The target is a DUF2489 domain-containing protein from Chryseobacterium, or possibly one domain of it: MNKFDELKRNRFIKKLRSNAIAITTNQIQIHSGYFKMNYLIGRINDIKSLDNIDLDIFKKYYNEIQFHPIGEERKLYNKEYLKKLDSKLELIDKKYKALLNEKCKEIIEKFKDIKDFC

The starting binder is a nanobody (VHH) of 119 residues: EVQLVESGGGLVQPGGSLRLSCAASGFKFSSVNMSWVRQAPGKGLEWVATIGSDGNNKDYVDSVKGRFTISRDNAKKSLYLQMNSLRAEDTAVYYCARRDEEDANLYYRGQGTLVTVSS

Here is the predicted structure of the unmutated complex.
Amino acid sequence: MNKFDELKRNRFIKKLRSNAIAITTNQIQIHSGYFKMNYLIGRINDIKSLDNIDLDIFKKYYNEIQFHPIGEERKLYNKEYLKKLDSKLELIDKKYKALLNEKCKEIIEKFKDIKDFC
Amino acid sequence: EVQLVESGGGLVQPGGSLRLSCAASGFKFSSVNMSWVRQAPGKGLEWVATIGSDGNNKDYVDSVKGRFTISRDNAKKSLYLQMNSLRAEDTAVYYCARRDEEDANLYYRGQGTLVTVSS
């Protein structure tokens, strides 16, 4: 891996860590935060996947919630239909929340010393 | 920059059909979910359909189920909406839309294409 790619990958890893902090400290809407985790993991994998950490839980969670409306998109939906979608999301979140939170804590610790500057 | 350009709208009689297209550029089309939304005259936006990035997962608002089919061609970076059995209440400007890859609260839409269903 050349130096350019290494610095770019480290920048994404630092963003991943910062986003995990934002999720675990309630600084970001949690579903938006988990969508961003999946995005950043994809950007890292485009260069070179991370060793010695399994991040597959974020992709599994994304696959279950990817169509769920958040933010301004919610204004497009019938309110009774939204209630049904939110009830399904609640069940999915019960299944995943503890596992996702623990993985975020693992990311925060593992990459605490990552450098992205030249 | 993200660009979404809709086409294929027009005037059609009730019971008729139209096929809408959306040409996408400025992003990795094959990696994002795509949607159709519409705006009837004097009304707010309404979600119509969403298709997953690989084309396999689809969902529709109840009022169009069985009549509309969403599809995509990732090689051509194109999104489609086949509209059959059109009704007067389907009259709207139709937009293709996507969620931002990094910030899921952000949405991008094209300028839209007008579908008029009238006798």

The site combines helices, which carry target residues S32, F35, Y39, N63, E73 and L76, with a loop running through Q66, F67, H68, P69, I70 and G71. At the start, the nanobody's CDR1 and CDR2 loops meet target F67, its CDR3 reaches from target Y39 to E73, and its framework residues L45 and W47 rest on target L76. Numbering is sequential along each chain and follows no antibody scheme. All the structures and outcomes here are computed, not measured, and come from assessing predicted complexes at their interface. Each mutant is made from the baseline, the best design so far, and compared with it.

The first mutant combines N33Y and E102Y. Binder N33, in CDR1, hydrogen-bonds to target Q66 and touches F67, while binder E102, in CDR3, lies against target K36 and Y39 and forms a salt bridge with the lysine. The mutant ranks lower. Y33 now touches target Q66 and hydrogen-bonds to E73, and Y102 meets target K36, Y39 and L40. The new contacts may not repay the loss of the original hydrogen bond and salt bridge, though either substitution could be responsible.

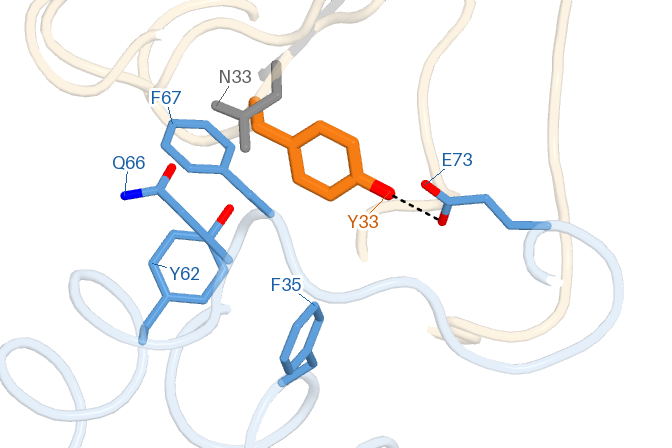
N33Y among target F35, Y62, Q66, F67 and E73, with the old side chain gray, the new one orange and target residues blue. Throughout, dashed lines are the polar contacts of just the one model drawn; the discussion ignores those that don't recur across predictions.

E101Q removes the charge from a CDR3 glutamate that rests against target Y39. The ranking is essentially unchanged, and the starting design remains the baseline. Glutamine has nearly the same shape and keeps the contact, which suggests that the charge contributes little in this pose.

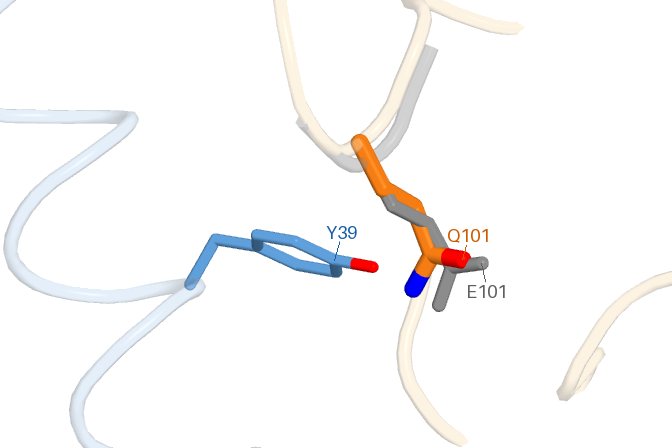
E101Q beside target Y39.

R99V replaces a CDR3 arginine that lies against target F35, hydrogen-bonds to the backbone of Q66 and H68, and forms a salt bridge with E73. This mutant is expected to be a far weaker binder. The prediction cannot place it reliably on the target. A short, branched valine has neither the reach nor the hydrogen-bond donors of arginine, so an anchor has probably been removed.

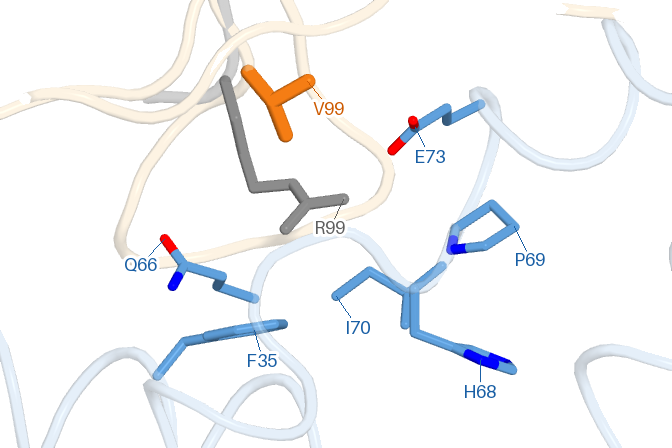
R99V laid onto the baseline pose, with target F35, Q66, H68 and E73.

In CDR2, G52N adds a side chain where glycine only grazes target F67. It ranks higher and becomes the baseline. N52 sits against the F67 ring, plausibly filling space that glycine leaves empty.

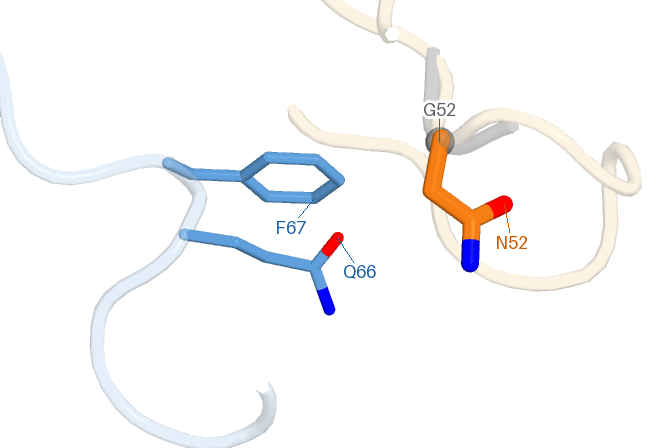
G52N next to target Q66 and F67.

E101R and E102V change neighbouring CDR3 glutamates. In the current baseline, E101 touches target Y39 and forms a salt bridge with R43, while E102 contacts target K36 and Y39. The pair ranks far lower. R101 puts a positive charge near target R43, V102 keeps only the Y39 contact, and the nanobody shifts. Charge repulsion is a likely contributor, but its cost cannot be separated from that of the valine.

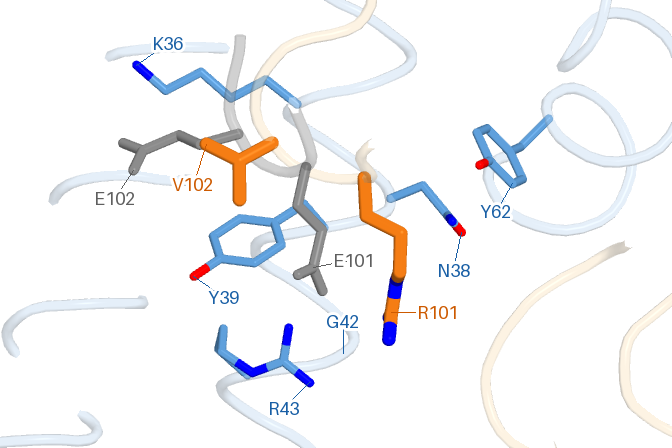
E101R and E102V near target K36, Y39 and R43.

The next mutant pairs E101I with N105P. Binder E101 engages target Y39 and R43. Binder N105, also in CDR3, hydrogen-bonds to target S32, touches G71 and makes a backbone-to-backbone hydrogen bond with E72. Much weaker binding is predicted, and no dependable pose emerges. Proline has no backbone NH and restricts a loop's shape, so it may disrupt that backbone pairing, while isoleucine cannot form a salt bridge.

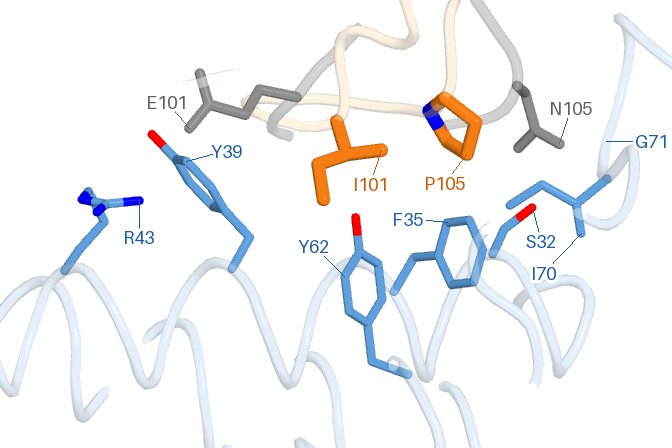
N105P and E101I with target S32, Y39, R43 and G71.

D103R and Y107L both fall in CDR3. D103 only brushes target S32, whereas Y107 lies against target E73 and L76 and has a backbone hydrogen bond to E72. The mutant ranks far below the baseline. R103 finds no stable partner, L107 retains only target E73, and the pose moves, taking binder N52 off target F67. Losing the broad tyrosine ring may explain this, although the charge reversal could also matter.

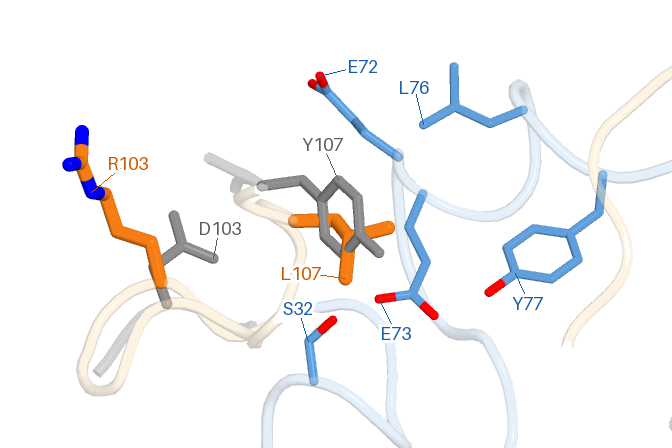
Y107L and D103R with target S32, E72, E73, L76 and Y77.

N105Y, on its own, puts an aromatic ring in place of the asparagine that contacts target S32, G71 and E72. It ranks lower. Y105 keeps the G71 contact and the backbone bond to E72, and binder W47 gains contact with target L76, but the hydrogen bond to target S32 disappears. In this pose, the shorter asparagine seems better placed to reach that serine.

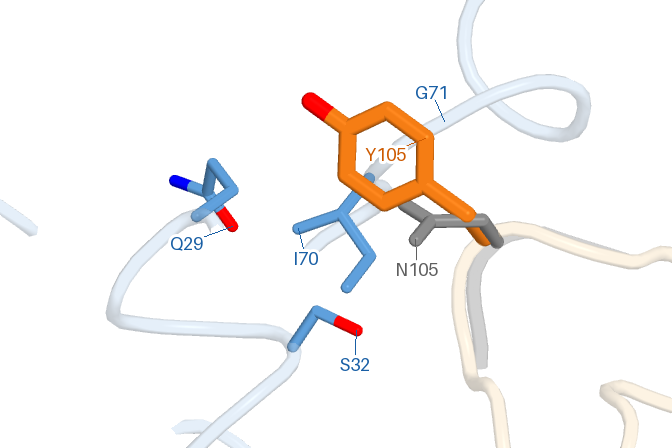
N105Y among target Q29, S32, I70 and G71.

R99E reverses the charge of the arginine that engages target F35, Q66, H68 and E73, and E101D shortens the glutamate beside target Y39 and R43. Together they are expected to give a far weaker binder, for which no reliable pose is found. Glutamate's side chain cannot donate arginine's hydrogen bonds and would face the negative target E73. Given the R99V result, this is the likelier cause, though D101 may add to it.

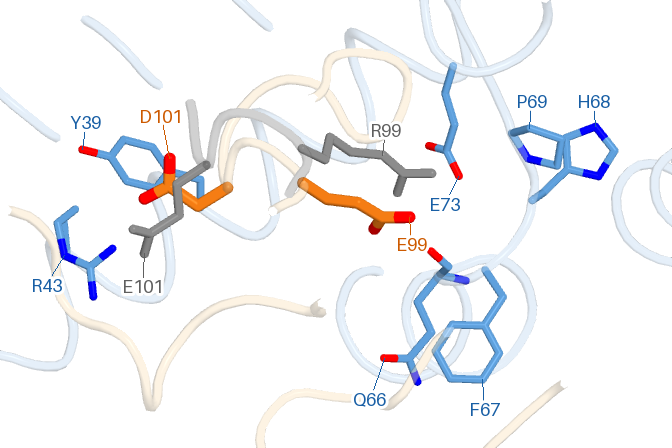
R99E and E101D laid onto the baseline pose, with target Y39, R43, Q66, H68 and E73.

N52L exchanges the CDR2 asparagine on target F67 for a nonpolar residue of similar size. The mutant ranks lower. L52 still touches F67, but binder V37, N57 and E102 lose their respective contacts with target L76, F67 and K36. Filling the space is apparently only part of the job, and the flat, polar amide may seat the nanobody better.

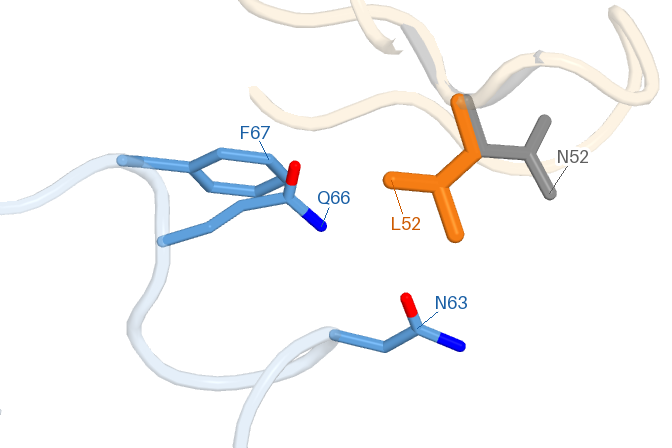
N52L near target N63, Q66 and F67, with the old binder laid onto the new pose.

A104L enlarges a CDR3 alanine tucked against target F35 and I70, and Y107R replaces the tyrosine that meets target E72, E73 and L76. This combination ranks far lower. L104 touches target S32, F35 and K36 but not I70, and R107 trades the tyrosine's contacts for a salt bridge with target E73. The nanobody shifts, losing contacts with target L76 and F67. Crowding at 104 and the missing ring at 107 are both plausible causes.

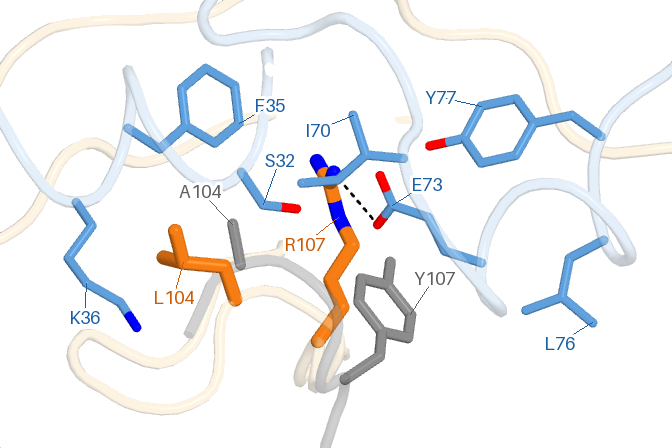
A104L and Y107R with target F35, K36, I70, E73 and L76.

I51K and Y107K introduce lysines into CDR2 and CDR3. Binder I51 scarcely reaches target F67, while Y107 contacts target E72, E73 and L76. The prediction is for a weaker binder. K51 makes no lasting contact, and K107 forms a salt bridge with target E73 and a hydrogen bond to Y77 as the pose shifts. These bonds may not replace the ring's packing. Alternatively, since position 51 usually faces into a nanobody's core, a charge there may unsettle CDR2.

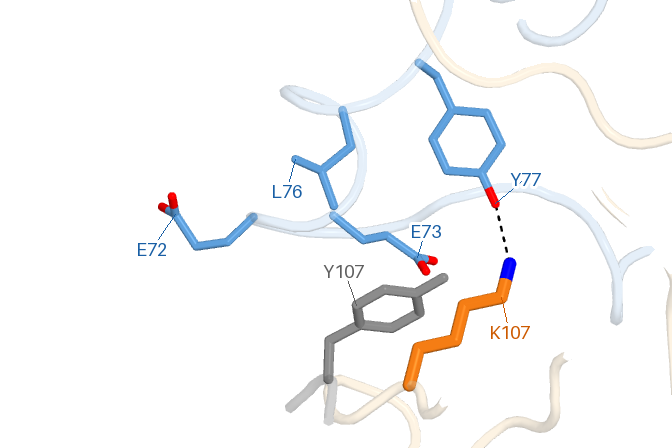
Y107K beside target E72, E73, L76 and Y77.

D59M and E101L replace acidic side chains with hydrophobic ones. Binder D59, in CDR2, touches target F67, and E101 has its contact with target Y39 and salt bridge to R43. The mutant ranks higher, and both substitutions enter the baseline. M59 lies against target Q66 and F67, while L101 keeps target Y39 without the salt bridge. The pose shifts too: binder W47 gives up its backbone bond to target L76, and binder L45 pairs with the backbone of target L76 and N78. Nonpolar side chains probably suit the aromatic F67 and Y39 better than carboxylates do, though neither substitution is tested alone.

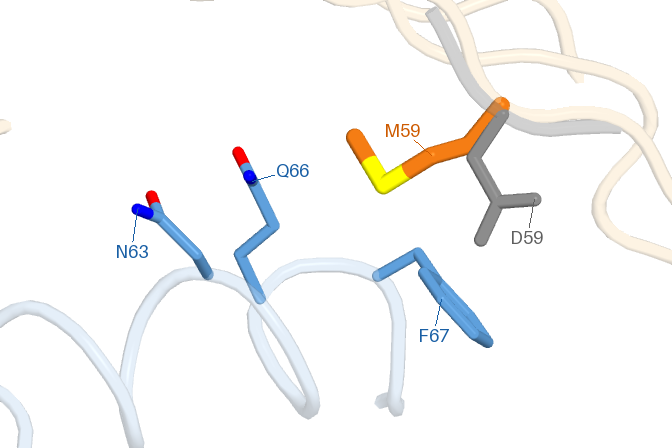
D59M near target N63, Q66 and F67, with the old binder laid onto the new pose.

N57L and N105Y come next. In the shifted baseline, binder N57 in CDR2 has no consistent partner, and N105 touches only target I70. This mutant is expected to be a stronger binder and becomes the baseline. L57 rests on target N63, and Y105 spreads over target S32, I70 and G71, hydrogen-bonding to the serine. N105Y, which costs a hydrogen bond to S32 in the earlier pose, supplies one here. Its value may therefore depend on the pose, although L57 could also account for the gain.

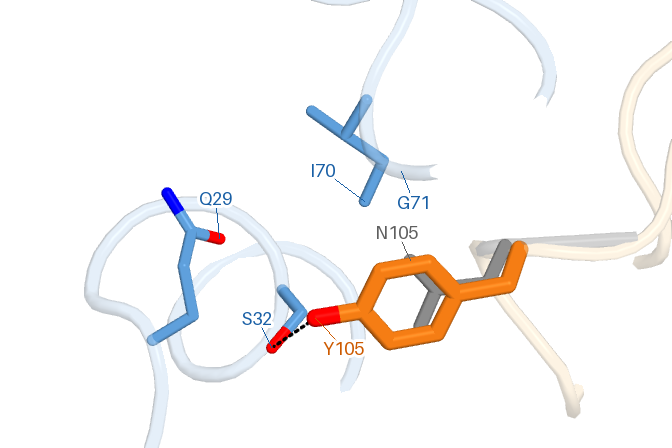
N105Y with target Q29, S32, I70 and G71.

L101Y places an aromatic residue where the binder's leucine lies against target Y39. It ranks far lower. Y101 still touches Y39, so the contacts do not explain the drop. The larger, more rigid side chain may be harder to accommodate.

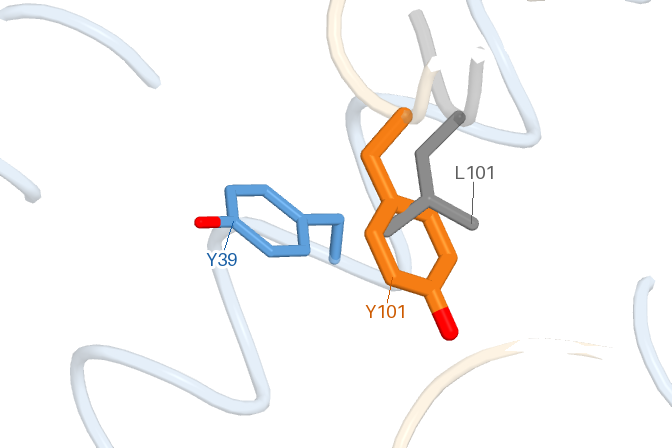
L101Y beside target Y39, with the old binder laid onto the new pose.

R99M replaces the arginine that, in this baseline, touches target F35 and hydrogen-bonds to the backbone of Q66 and H68, with no salt bridge to E73. Predicted binding is far weaker, and the mutant's placement is uncertain. Methionine offers a long, flexible chain but cannot donate those hydrogen bonds, which points to the grip on the target's backbone as arginine's main contribution.

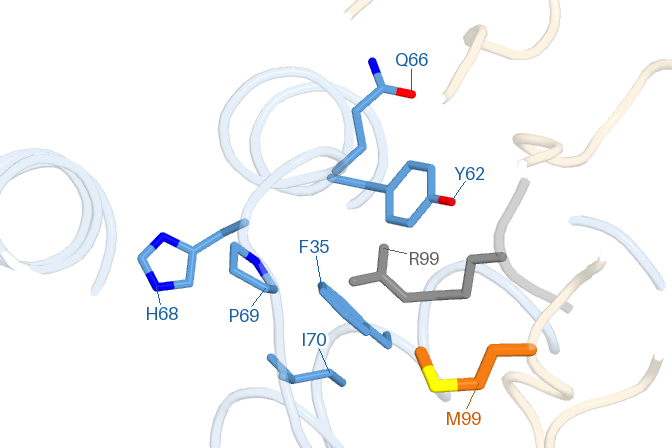
R99M among target F35, Y62, Q66, H68, P69 and I70.

N52H and A104F each introduce a ring. Binder N52 now hydrogen-bonds to target N63 and Q66, and A104 touches target F35. The mutant falls far down the ranking. H52 keeps the bond to target Q66 but merely touches N63, while F104 contacts target F35 and K36. The lost hydrogen bond, excess bulk at 104, or both may be at fault.

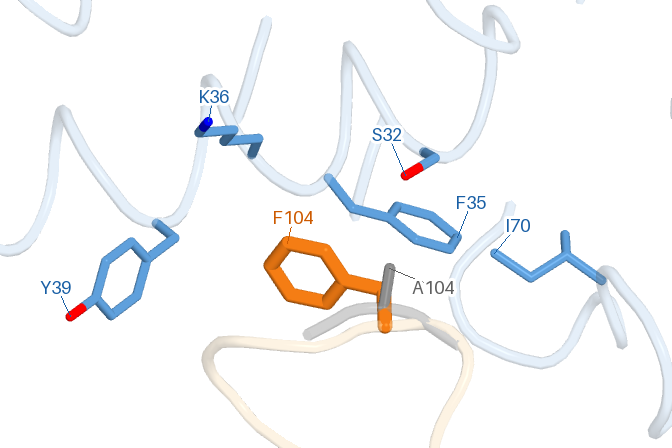
A104F among target S32, F35, K36, Y39 and I70.

In CDR2, N56S alters a residue with no persistent target contact, and M59D returns the methionine on target F67 to aspartate. The mutant ranks lower, so the baseline stands. S56 also lacks a partner and D59 still touches F67, but the pose shifts, and the backbone bond to target L76 passes from binder L45 back to W47. This suggests that M59 helps hold the newer pose, though an effect of S56 is not excluded.

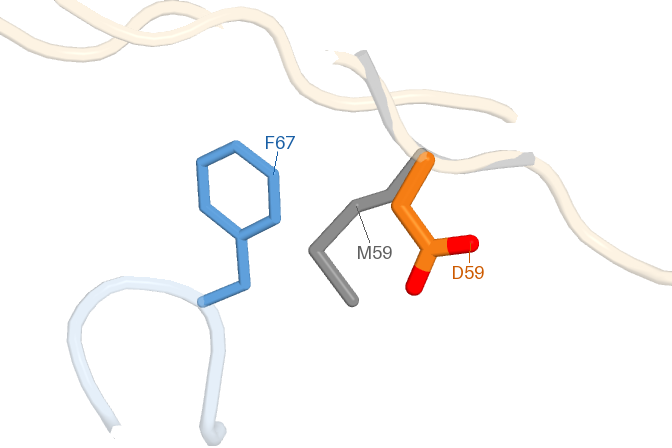
M59D beside target F67, with the old binder laid onto the new pose.

The best design carries G52N, N57L, D59M, E101L and N105Y. It ranks far higher than the start, and its interface is predicted with confidence.

Its sequence is: EVQLVESGGGLVQPGGSLRLSCAASGFKFSSVNMSWVRQAPGKGLEWVATINSDGNLKMYVDSVKGRFTISRDNAKKSLYLQMNSLRAEDTAVYYCARRDLEDAYLYYRGQGTLVTVSS

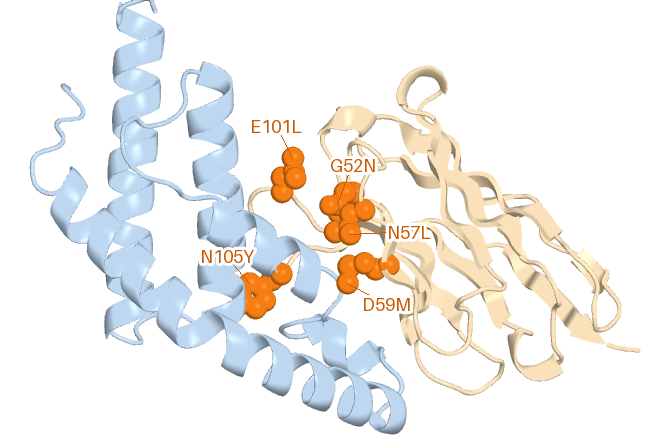
The whole final complex, with the target pale blue, the binder pale orange and the side chains that differ from the start as orange spheres.

Against this target, the predictions most clearly favor arginine at binder position 99, lying on target F35 and bonding to the backbone of Q66 and H68. In CDR2, they favor asparagine at 52, which hydrogen-bonds to target N63 and Q66, along with hydrophobic L57 on target N63 and M59 on target F67. In CDR3, they favor a medium-sized nonpolar leucine at 101 against target Y39 and, in the final pose, tyrosine at 105 across target S32, I70 and G71. The gains at 57, 59, 101 and 105 come from paired substitutions, so individual credit is uncertain.

The framework also carries part of the modelled interface. Binder L45 pairs with the backbone of target L76 and N78, binder W47 meets target F67 and Y81, and binder D62 and R109 form salt bridges with target K88 and E73, respectively.

The predictions disfavor replacing binder R99, or placing leucine at 52 or tyrosine at 101. On the less direct evidence of double mutants, they favor keeping N33 and E102, a small alanine at 104 and a tyrosine at 107, and avoiding proline at 105 and positive charge at 51, 101 or 103.